Interviewer: The target is ketoisovalerate oxidoreductase from Aquificota, possibly just one domain of it, and the site is a mostly helical surface with adjoining loops. The binder is a 94-residue minibinder.

The target sequence is: MARFEIRIIGTAGQGSITAAIILAKAAVEDGKYATQTALYGAAMRTGVSIGDCIIDNEEIDFPKVINADAIIIQSQEAYDKIKLPSLTGNKDILANVKEGAYVILDKDLVKHNLDTSKYKVIEVPMAKVAAEIVGKRQVMNVVALAALQEITKMLSKEAG

The starting binder is: DEFFVWTLRALRVITSQILPEREERKMIRRLDPRELMKKMTKKDRKEAKKYIKRFKKYLNQLKSKDPKIRRRAMRELRKLSREYLDFLMRIKNQ

Structure prediction before any mutation:
Amino acid sequence: MARFEIRIIGTAGQGSITAAIILAKAAVEDGKYATQTALYGAAMRTGVSIGDCIIDNEEIDFPKVINADAIIIQSQEAYDKIKLPSLTGNKDILANVKEGAYVILDKDLVKHNLDTSKYKVIEVPMAKVAAEIVGKRQVMNVVALAALQEITKMLSKEAG
Amino acid sequence: DEFFVWTLRALRVITSQILPEREERKMIRRLDPRELMKKMTKKDRKEAKKYIKRFKKYLNQLKSKDPKIRRRAMRELRKLSREYLDFLMRIKNQ
Repeated sequence: MARFEIRIIGTAGQGSITAAIILAKAAVEDGKYATQTALYGAAMRTGVSIGDCIIDNEEIDFPKVINADAIIIQSQEAYDKIKLPSLTGNKDILANVKEGAYVILDKDLVKHNLDTSKYKVIEVPMAKVAAEIVGKRQVMNVVALAALQEITKMLSKEAG
Repeated sequence: DEFFVWTLRALRVITSQILPEREERKMIRRLDPRELMKKMTKKDRKEAKKYIKRFKKYLNQLKSKDPKIRRRAMRELRKLSREYLDFLMRIKNQ
């Protein structure tokens, strides 16, 4: 698997940064190189938390997300703020998302009009699945992480 | 049933955080819930749903204000995670 850049974006308290940490740790346990970063300072006034993770078969020379291969959107608030980078002047909050990138969002909680010819949109019932397993929707980051693990597994299989 | 596959994928994440041994965590992460579901009999699917209910019980107990309840729940989750891994491995090998 070549360098794979992941950004998890959600409202503060949805566990975006925790999910990125868990993903990076799992990748290292599986023999990959990984970095994890968080945008605490950039997110402090926006109400949005951003967890970034990069996974690679080789050492990571530049440990910042430049062009996301997968982006997780855990709330409508997070989605709305992605759409306004040029209007906010806050390009540093949002990395560029590659054409053909995976965009993963909650099937029920996030309304969107993303161009499916440009993005591989995956709608996951994150809150409903979280409620089924834990009885509370607040742990939906576990389902987001499950979706990311499926995507990274698919890419590793294709590369190998 | 896509909802069931997503539930199994989420449970794989949860168990990989609970399993105490690195090799167990690696093993469960390598399992493919969609492929496992294809191998499940009706009896296996019922057993999997029982595991989900048992996980739900103890995961909810981790939210208790009583630290004794939280500690017992974690011990039970560790045992349950190993039982669940063994169950999935049996399905993979059948």

How do they meet?

Designer: The structures and outcomes here are all computed predictions, not experimental findings. Binder helix 1 lies along a hydrophobic patch that includes target Val129, Ile133, Val142 and Ala146. Helix 2 faces the acidic target residues Glu29 and Asp30, and helix 4 reaches target Val134. Each design mutates the best binder so far, called the reference.

Interviewer: Is Phe3→Tyr + Pro33→Ile + Lys56→Arg tolerated without loss of affinity?

Designer: Yes, and predicted affinity even improves, making this the reference. In helix 1, Tyr3 keeps the ring's packing against target Lys128, Val129 and Glu132, and adds hydrogen bonds to Glu132 and the Lys128 backbone. Binder position 33 has no steady contact before or after, and Arg56 lies against target Ile133 and Val134 as lysine does. The new hydroxyl may help, though its effect is not isolated.

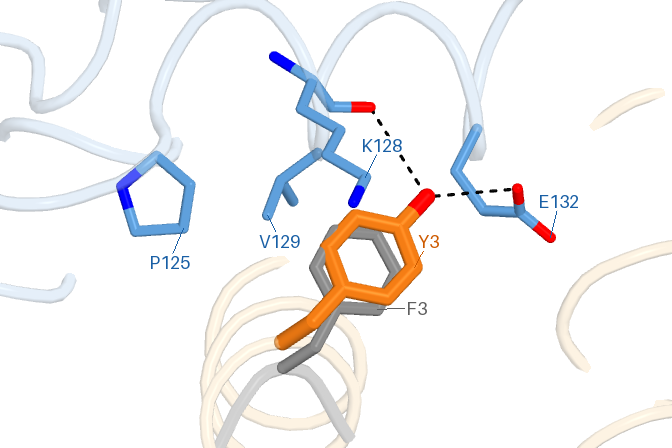
Phe3→Tyr beside target Pro125, Lys128, Val129 and Glu132, with the old side chain gray, the new one orange and target residues blue. Only one of the repeated predictions is pictured each time, with dashes for its possible hydrogen bonds; the text goes by what most predictions agree on, which may be fewer bonds.

Interviewer: Is Gln17→Asn + Arg25→Leu a stronger binder than the reference?

Designer: No, it is predicted to be far weaker. The shorter Asn17 hardly reaches target Ile22, where glutamine rests, and Leu25 gives up a salt bridge to target Glu29. Binder Arg22 also lets go of that glutamate, suggesting that helix 2 loosens.

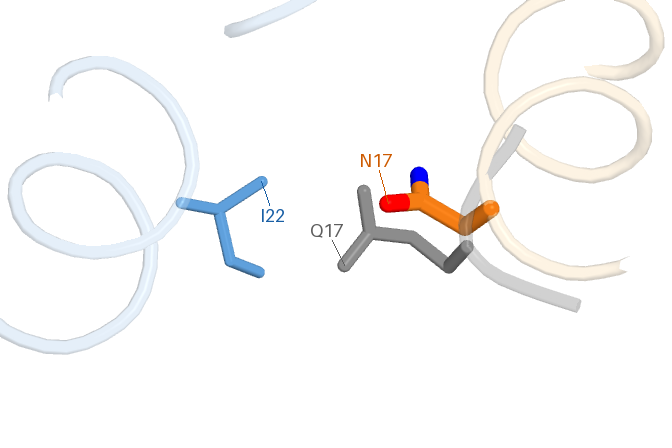
Gln17→Asn beside target Ile22.

Interviewer: Should Leu59→Ile + Lys63→Val bind worse than the reference?

Designer: Yes, worse in the prediction. Both sit in helix 4. Ile59 still touches target Val134, but binder Asn60 stops doing so, and the short, nonpolar Val63 loses lysine's hydrogen bond and packing with target Gln138. Either mutation could be responsible.

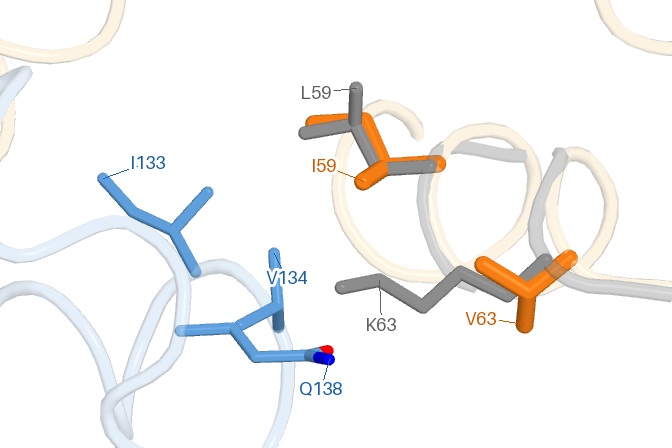
Leu59→Ile + Lys63→Val with target Ile133, Val134 and Gln138.

Interviewer: Should Leu11→Arg + Arg22→Ile + Lys63→Arg go into affinity maturation?

Designer: No, it is predicted to undermine binding severely. The binder cannot be placed reliably, so its new contacts are unknown. In the reference, Leu11 rests on target Ile133, while Arg22 and Lys63 hydrogen-bond to target Glu29 and Gln138, respectively. Pushing a charge against the hydrophobic patch at binder position 11 is one plausible cause.

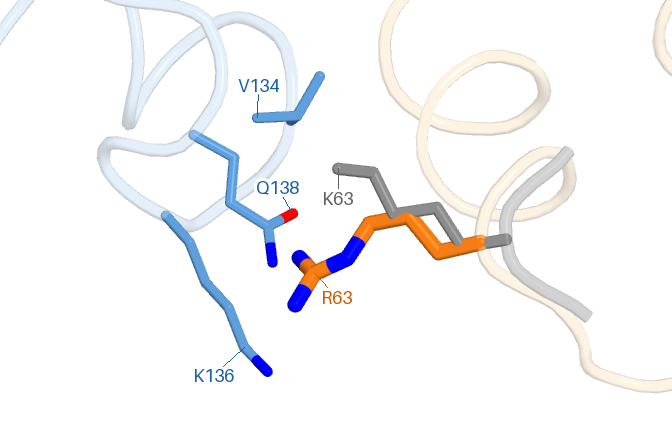
Lys63→Arg, laid onto the reference pose, with target Val134, Lys136 and Gln138.

Interviewer: Can the binder take Thr7→Val + Arg9→Ala without losing affinity?

Designer: Yes, modelled affinity rises, and both mutations carry forward. In helix 1, Val7 replaces threonine's hydroxyl with a methyl and settles against target Val129 and Glu132, which threonine only grazes. Ala9 loses a salt bridge to target Glu150 but still touches it. Binder Trp6 trades target Ala146 for Glu150 and Ile151, and binder Ala10 gains target Val143. Compact nonpolar side chains may let this helix seat better.

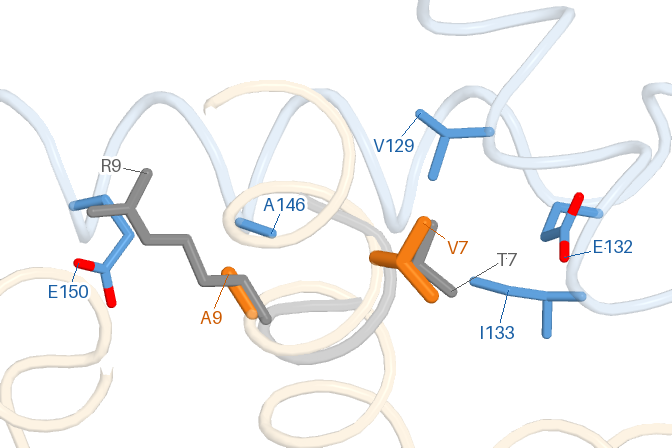
Thr7→Val + Arg9→Ala with target Val129, Glu132, Ile133, Ala146 and Glu150.

Interviewer: Does Arg22→Glu + Arg29→Phe bind more strongly than that new reference?

Designer: No, it is expected to be weaker. Glu22 loses arginine's hydrogen bond to the backbone of target Glu29 and puts a negative charge beside that acid. Phe29 packs against target Ala26, Gln149 and Leu155, but forfeits salt bridges to Glu29 and Asp30. Although binder Arg30 picks up target Asp30, helix 2 probably matches this acidic patch less well.

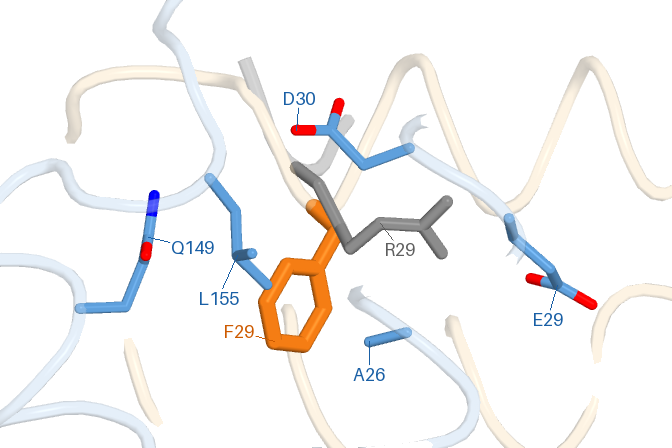
Arg29→Phe with target Ala26, Glu29, Asp30, Gln149 and Leu155.

Interviewer: In deciding what to keep, should we expect Tyr3→Val + Lys26→Arg + Arg56→Lys to bind worse?

Designer: No, predicted binding is about the same, and the reference stays. Val3 loses tyrosine's hydrogen bonds and touches only target Lys128. Meanwhile Arg26 turns a glancing contact with target Asp30 into a salt bridge, and Lys56 touches target Val134 as well as Ile133. Gains and losses may cancel.

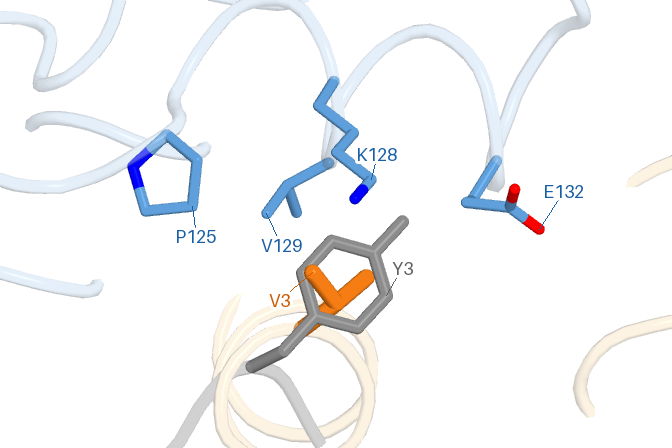
Tyr3→Val with target Pro125, Lys128, Val129 and Glu132.

Interviewer: Does Arg25→Gln + Arg30→Ser belong in affinity maturation?

Designer: No, computed binding falls sharply. Neutral Gln25 loses the salt bridge to target Glu29, and binder Arg22 again loses its hold there. Binder position 30 only brushes the target with either side chain, so the missing charge at 25 is the likelier cause.

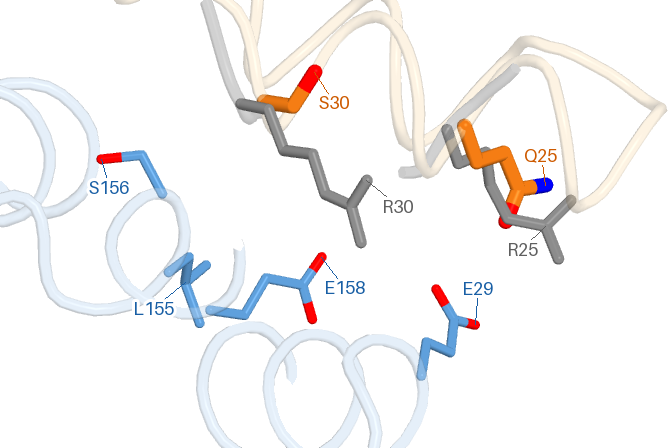
Arg25→Gln + Arg30→Ser with target Glu29, Leu155, Ser156 and Glu158.

Interviewer: Is Val13→Phe + Gln17→His tolerated?

Designer: Yes, with predicted affinity essentially unchanged, so it is not adopted. In helix 1, Phe13 keeps target Val142 and Ala146 and extends to Ile22 and Leu145. His17 meets target Ile22 as glutamine does. Binder Ala10 and Arg29 lose some packing, which may offset the ring's longer reach.

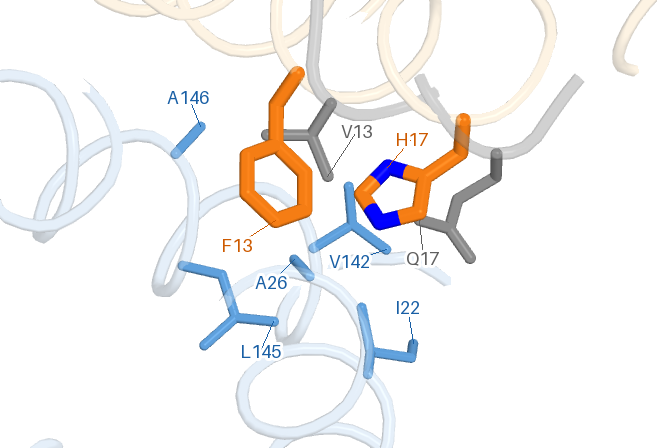
Val13→Phe + Gln17→His with target Ile22, Ala26, Val142, Leu145 and Ala146.

Interviewer: Is Arg12→Lys + Arg22→Leu a stronger binder than the reference?

Designer: Yes, it is predicted to be stronger and becomes the reference. Lys12 preserves the salt bridge to target Glu150. Leu22 still lies against target Glu29, though without the backbone hydrogen bond. Neither position gains a contact, but binder Arg30 now rests along target Ser156, Lys157 and Glu158, so the benefit may be indirect.

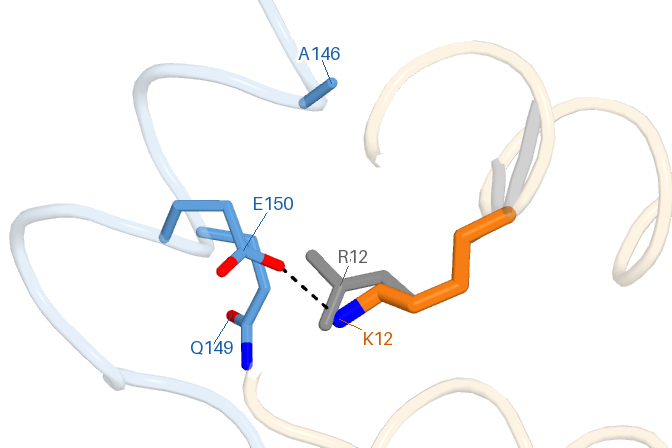
Arg12→Lys with target Ala146, Gln149 and Glu150.

Interviewer: Would Lys12→Glu + Arg56→Glu + Leu59→Met bind worse?

Designer: Yes, modelled binding is worse. Glu12 pairs with target Lys153, but now confronts target Glu150 with a like charge. Glu56 loses arginine's salt bridge and hydrogen bond to target Glu132, despite gaining a backbone hydrogen bond with Ile133. Met59 keeps leucine's contact with target Val134. Reversing two charges beside target acids probably outweighs the gains.

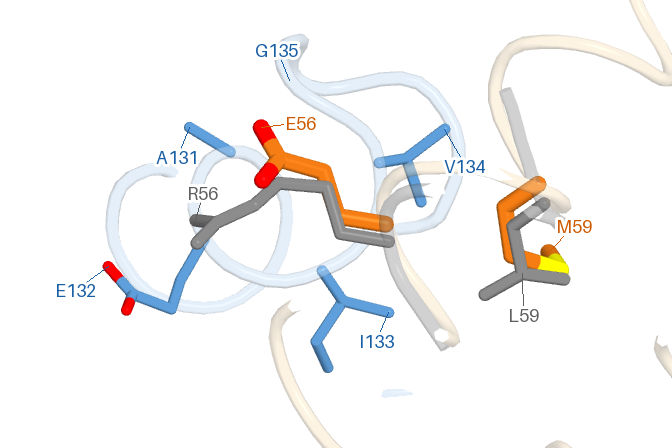
Arg56→Glu + Leu59→Met with target Ala131, Glu132, Ile133, Val134 and Gly135.

Interviewer: Should Ala9→Lys + Lys63→Arg enter affinity maturation?

Designer: No, it is predicted to weaken binding. Lys9 restores a salt bridge to target Glu150, and Arg63 exchanges an unfavorable approach to target Lys136 for a hydrogen bond to Gln138. However, binder Trp6 loses target Val129 and Ile151 while regaining Ala146, and binder Ala10 leaves target Val143. This partly reverses the shift seen when Ala9 comes in, suggesting that a long side chain there disturbs the seating of helix 1.

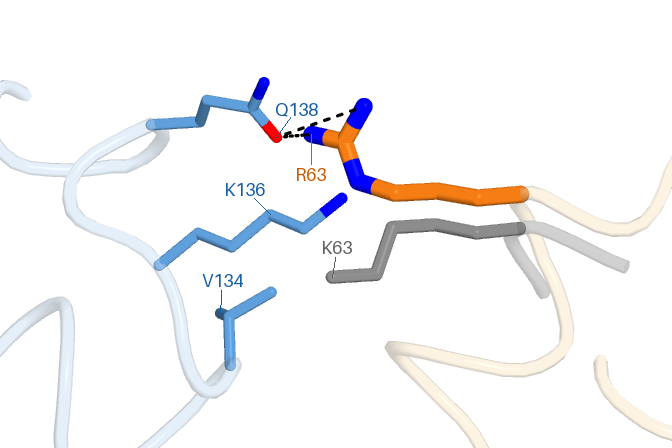
Lys63→Arg with target Val134, Lys136 and Gln138.

Interviewer: Does affinity hold with Trp6→Tyr + Glu21→Asn?

Designer: Yes, computed affinity is about level, and the reference stands. Tyr6 keeps tryptophan's contacts with target Val124, Pro125, Val129 and Ala147, missing only Ile151, so a smaller aromatic ring appears sufficient. Binder position 21, in a loop, makes no lasting contact either way.

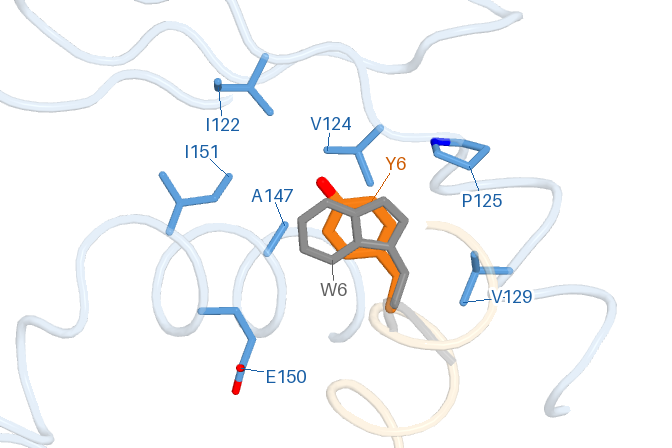
Trp6→Tyr with target Val124, Pro125, Val129, Ala147 and Ile151.

Interviewer: Does Arg25→His + Arg30→Leu + Leu31→Asp make a stronger binder?

Designer: No, a far weaker one is predicted, with no dependable placement on the target. The mutations remove the arginines that meet target Glu29 and the Ser156 to Glu158 loop, and add an acid near target Glu150. Poorer charge matching is a reasonable inference, but there are no new contacts to check it against.

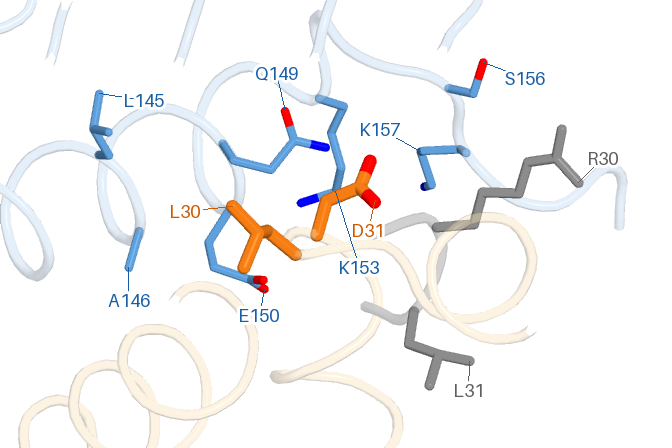
Arg30→Leu + Leu31→Asp, laid onto the reference pose, with target Gln149, Glu150, Lys153, Ser156 and Lys157.

Interviewer: Should we expect Val13→Ala + Arg25→Lys to bind worse than the reference?

Designer: No, it is predicted to bind about equally, and the reference is kept. Ala13 retains target Ala146 but loses Val142. Lys25 lies against target Glu29 without arginine's salt bridge. Keeping a positive charge nearby may matter more than that exact pairing.

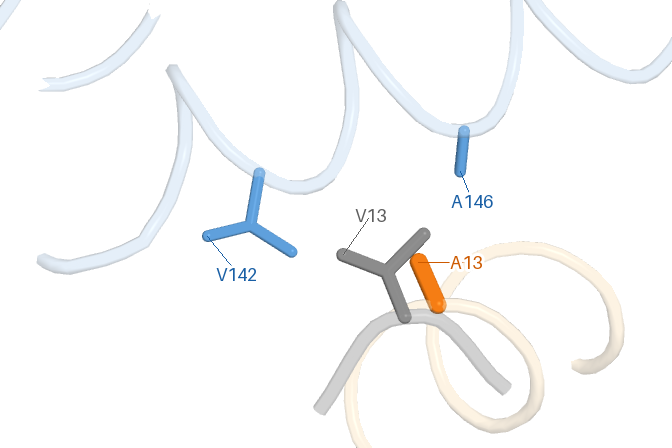
Val13→Ala with target Val142 and Ala146.

Interviewer: Is Val7→Met + Ala10→Trp + Arg25→Gln one for affinity maturation?

Designer: No, predicted binding drops steeply, and no trustworthy bound arrangement emerges. In the reference, Val7 fits against target Val129 and Glu132, and binder Ala10 against target Val143, so larger side chains may crowd the interface. But Gln25 also removes the charge facing target Glu29, so bulk cannot be singled out.

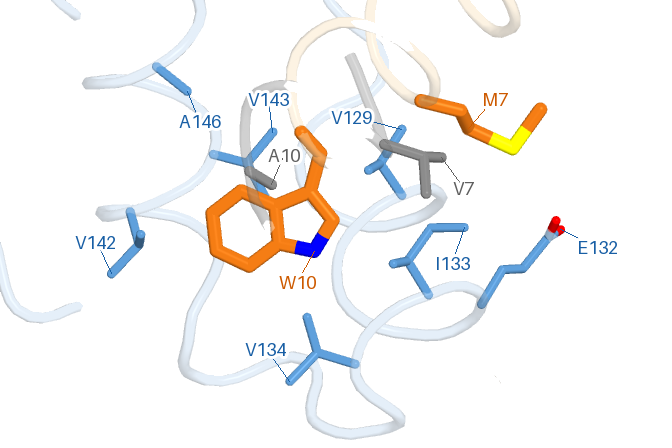
Val7→Met + Ala10→Trp with target Val129, Glu132, Ile133, Val142 and Val143.

Interviewer: Is Arg29→Tyr + Ile52→Pro + Lys92→Arg tolerated without loss of affinity?

Designer: Yes, expected affinity is about the same, leaving the reference in place. Tyr29 stays against target Ala26, replaces the salt bridge to target Glu29 with a hydrogen bond, and bonds through its backbone to target Ser156. These may compensate for the lost charge. Binder position 52 remains marginal to the interface, while Arg92 in helix 5 loses lysine's salt bridge to target Glu158.

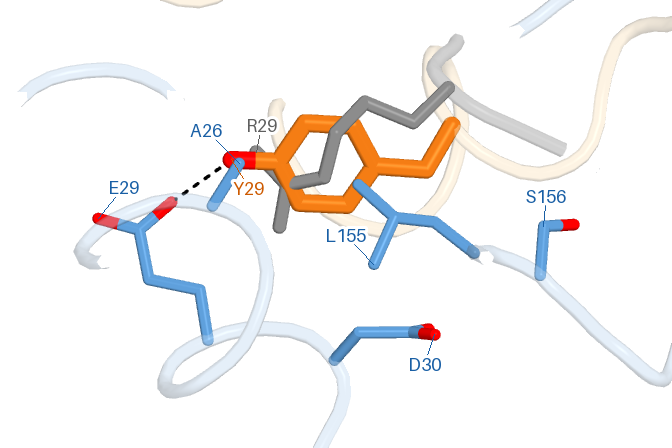
Arg29→Tyr with target Ala26, Glu29, Asp30, Leu155 and Ser156.

Interviewer: Is Arg29→Gln + Ile33→Pro stronger than the reference?

Designer: No, it is modelled as weaker. Gln29 loses arginine's contacts with target Ala26 and Glu29. In helix 3, Pro33 still touches target Glu150 but loses the backbone hydrogen bond, consistent with proline having no amide hydrogen. Either loss could matter.

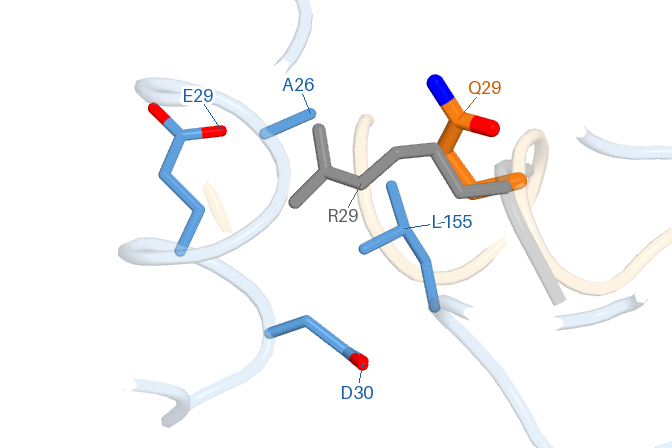
Arg29→Gln with target Ala26, Glu29, Asp30 and Leu155.

Interviewer: Which design is best overall?

Designer: The one carrying Phe3→Tyr + Thr7→Val + Arg9→Ala + Arg12→Lys + Arg22→Leu + Pro33→Ile + Lys56→Arg. It is predicted to bind far better than the starting binder, with a confidently modelled interface.

Its sequence is: DEYFVWVLAALKVITSQILPELEERKMIRRLDIRELMKKMTKKDRKEAKKYIKRFRKYLNQLKSKDPKIRRRAMRELRKLSREYLDFLMRIKNQ

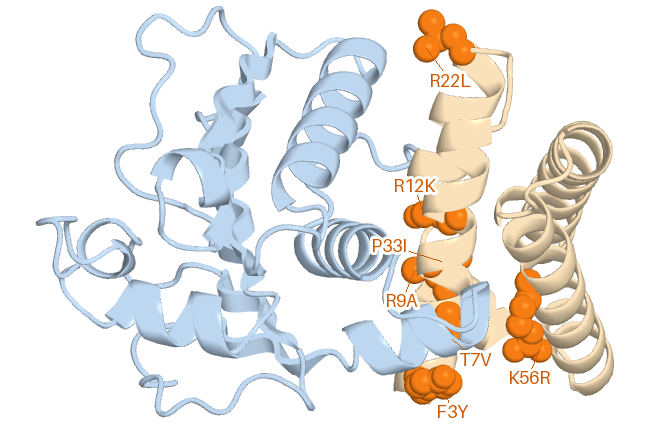
The final complex, with the target pale blue, the binder pale orange and side chains that differ from the start as orange spheres.

Interviewer: What does this target want from a binder?

Designer: Since the mutations come in groups, individual preferences are inferences. The predictions favor a helix 1 that fits closely against the hydrophobic patch: an aromatic ring at 6, compact nonpolar residues at 7, 9 and 10, and leucine at 11. Binder Tyr3 adds hydrogen bonds but appears replaceable, and position 13 accepts nonpolar residues from alanine to phenylalanine.

Around that core, they favor positive charges facing the target's acids, most consistently arginine or lysine at binder position 25 beside target Glu29. The same side chains suit binder position 12 beside target Glu150, and 56 near target Glu132. Binder position 29 does well with arginine or tyrosine, which both pack and make polar contacts, and leucine suits 22.

The predictions argue against removing the charge at binder position 25, placing acids at 12, 22 or 56, and putting bulk or charge at 9 to 11. An added salt bridge seems a poor trade when it unsettles the packing of helix 1.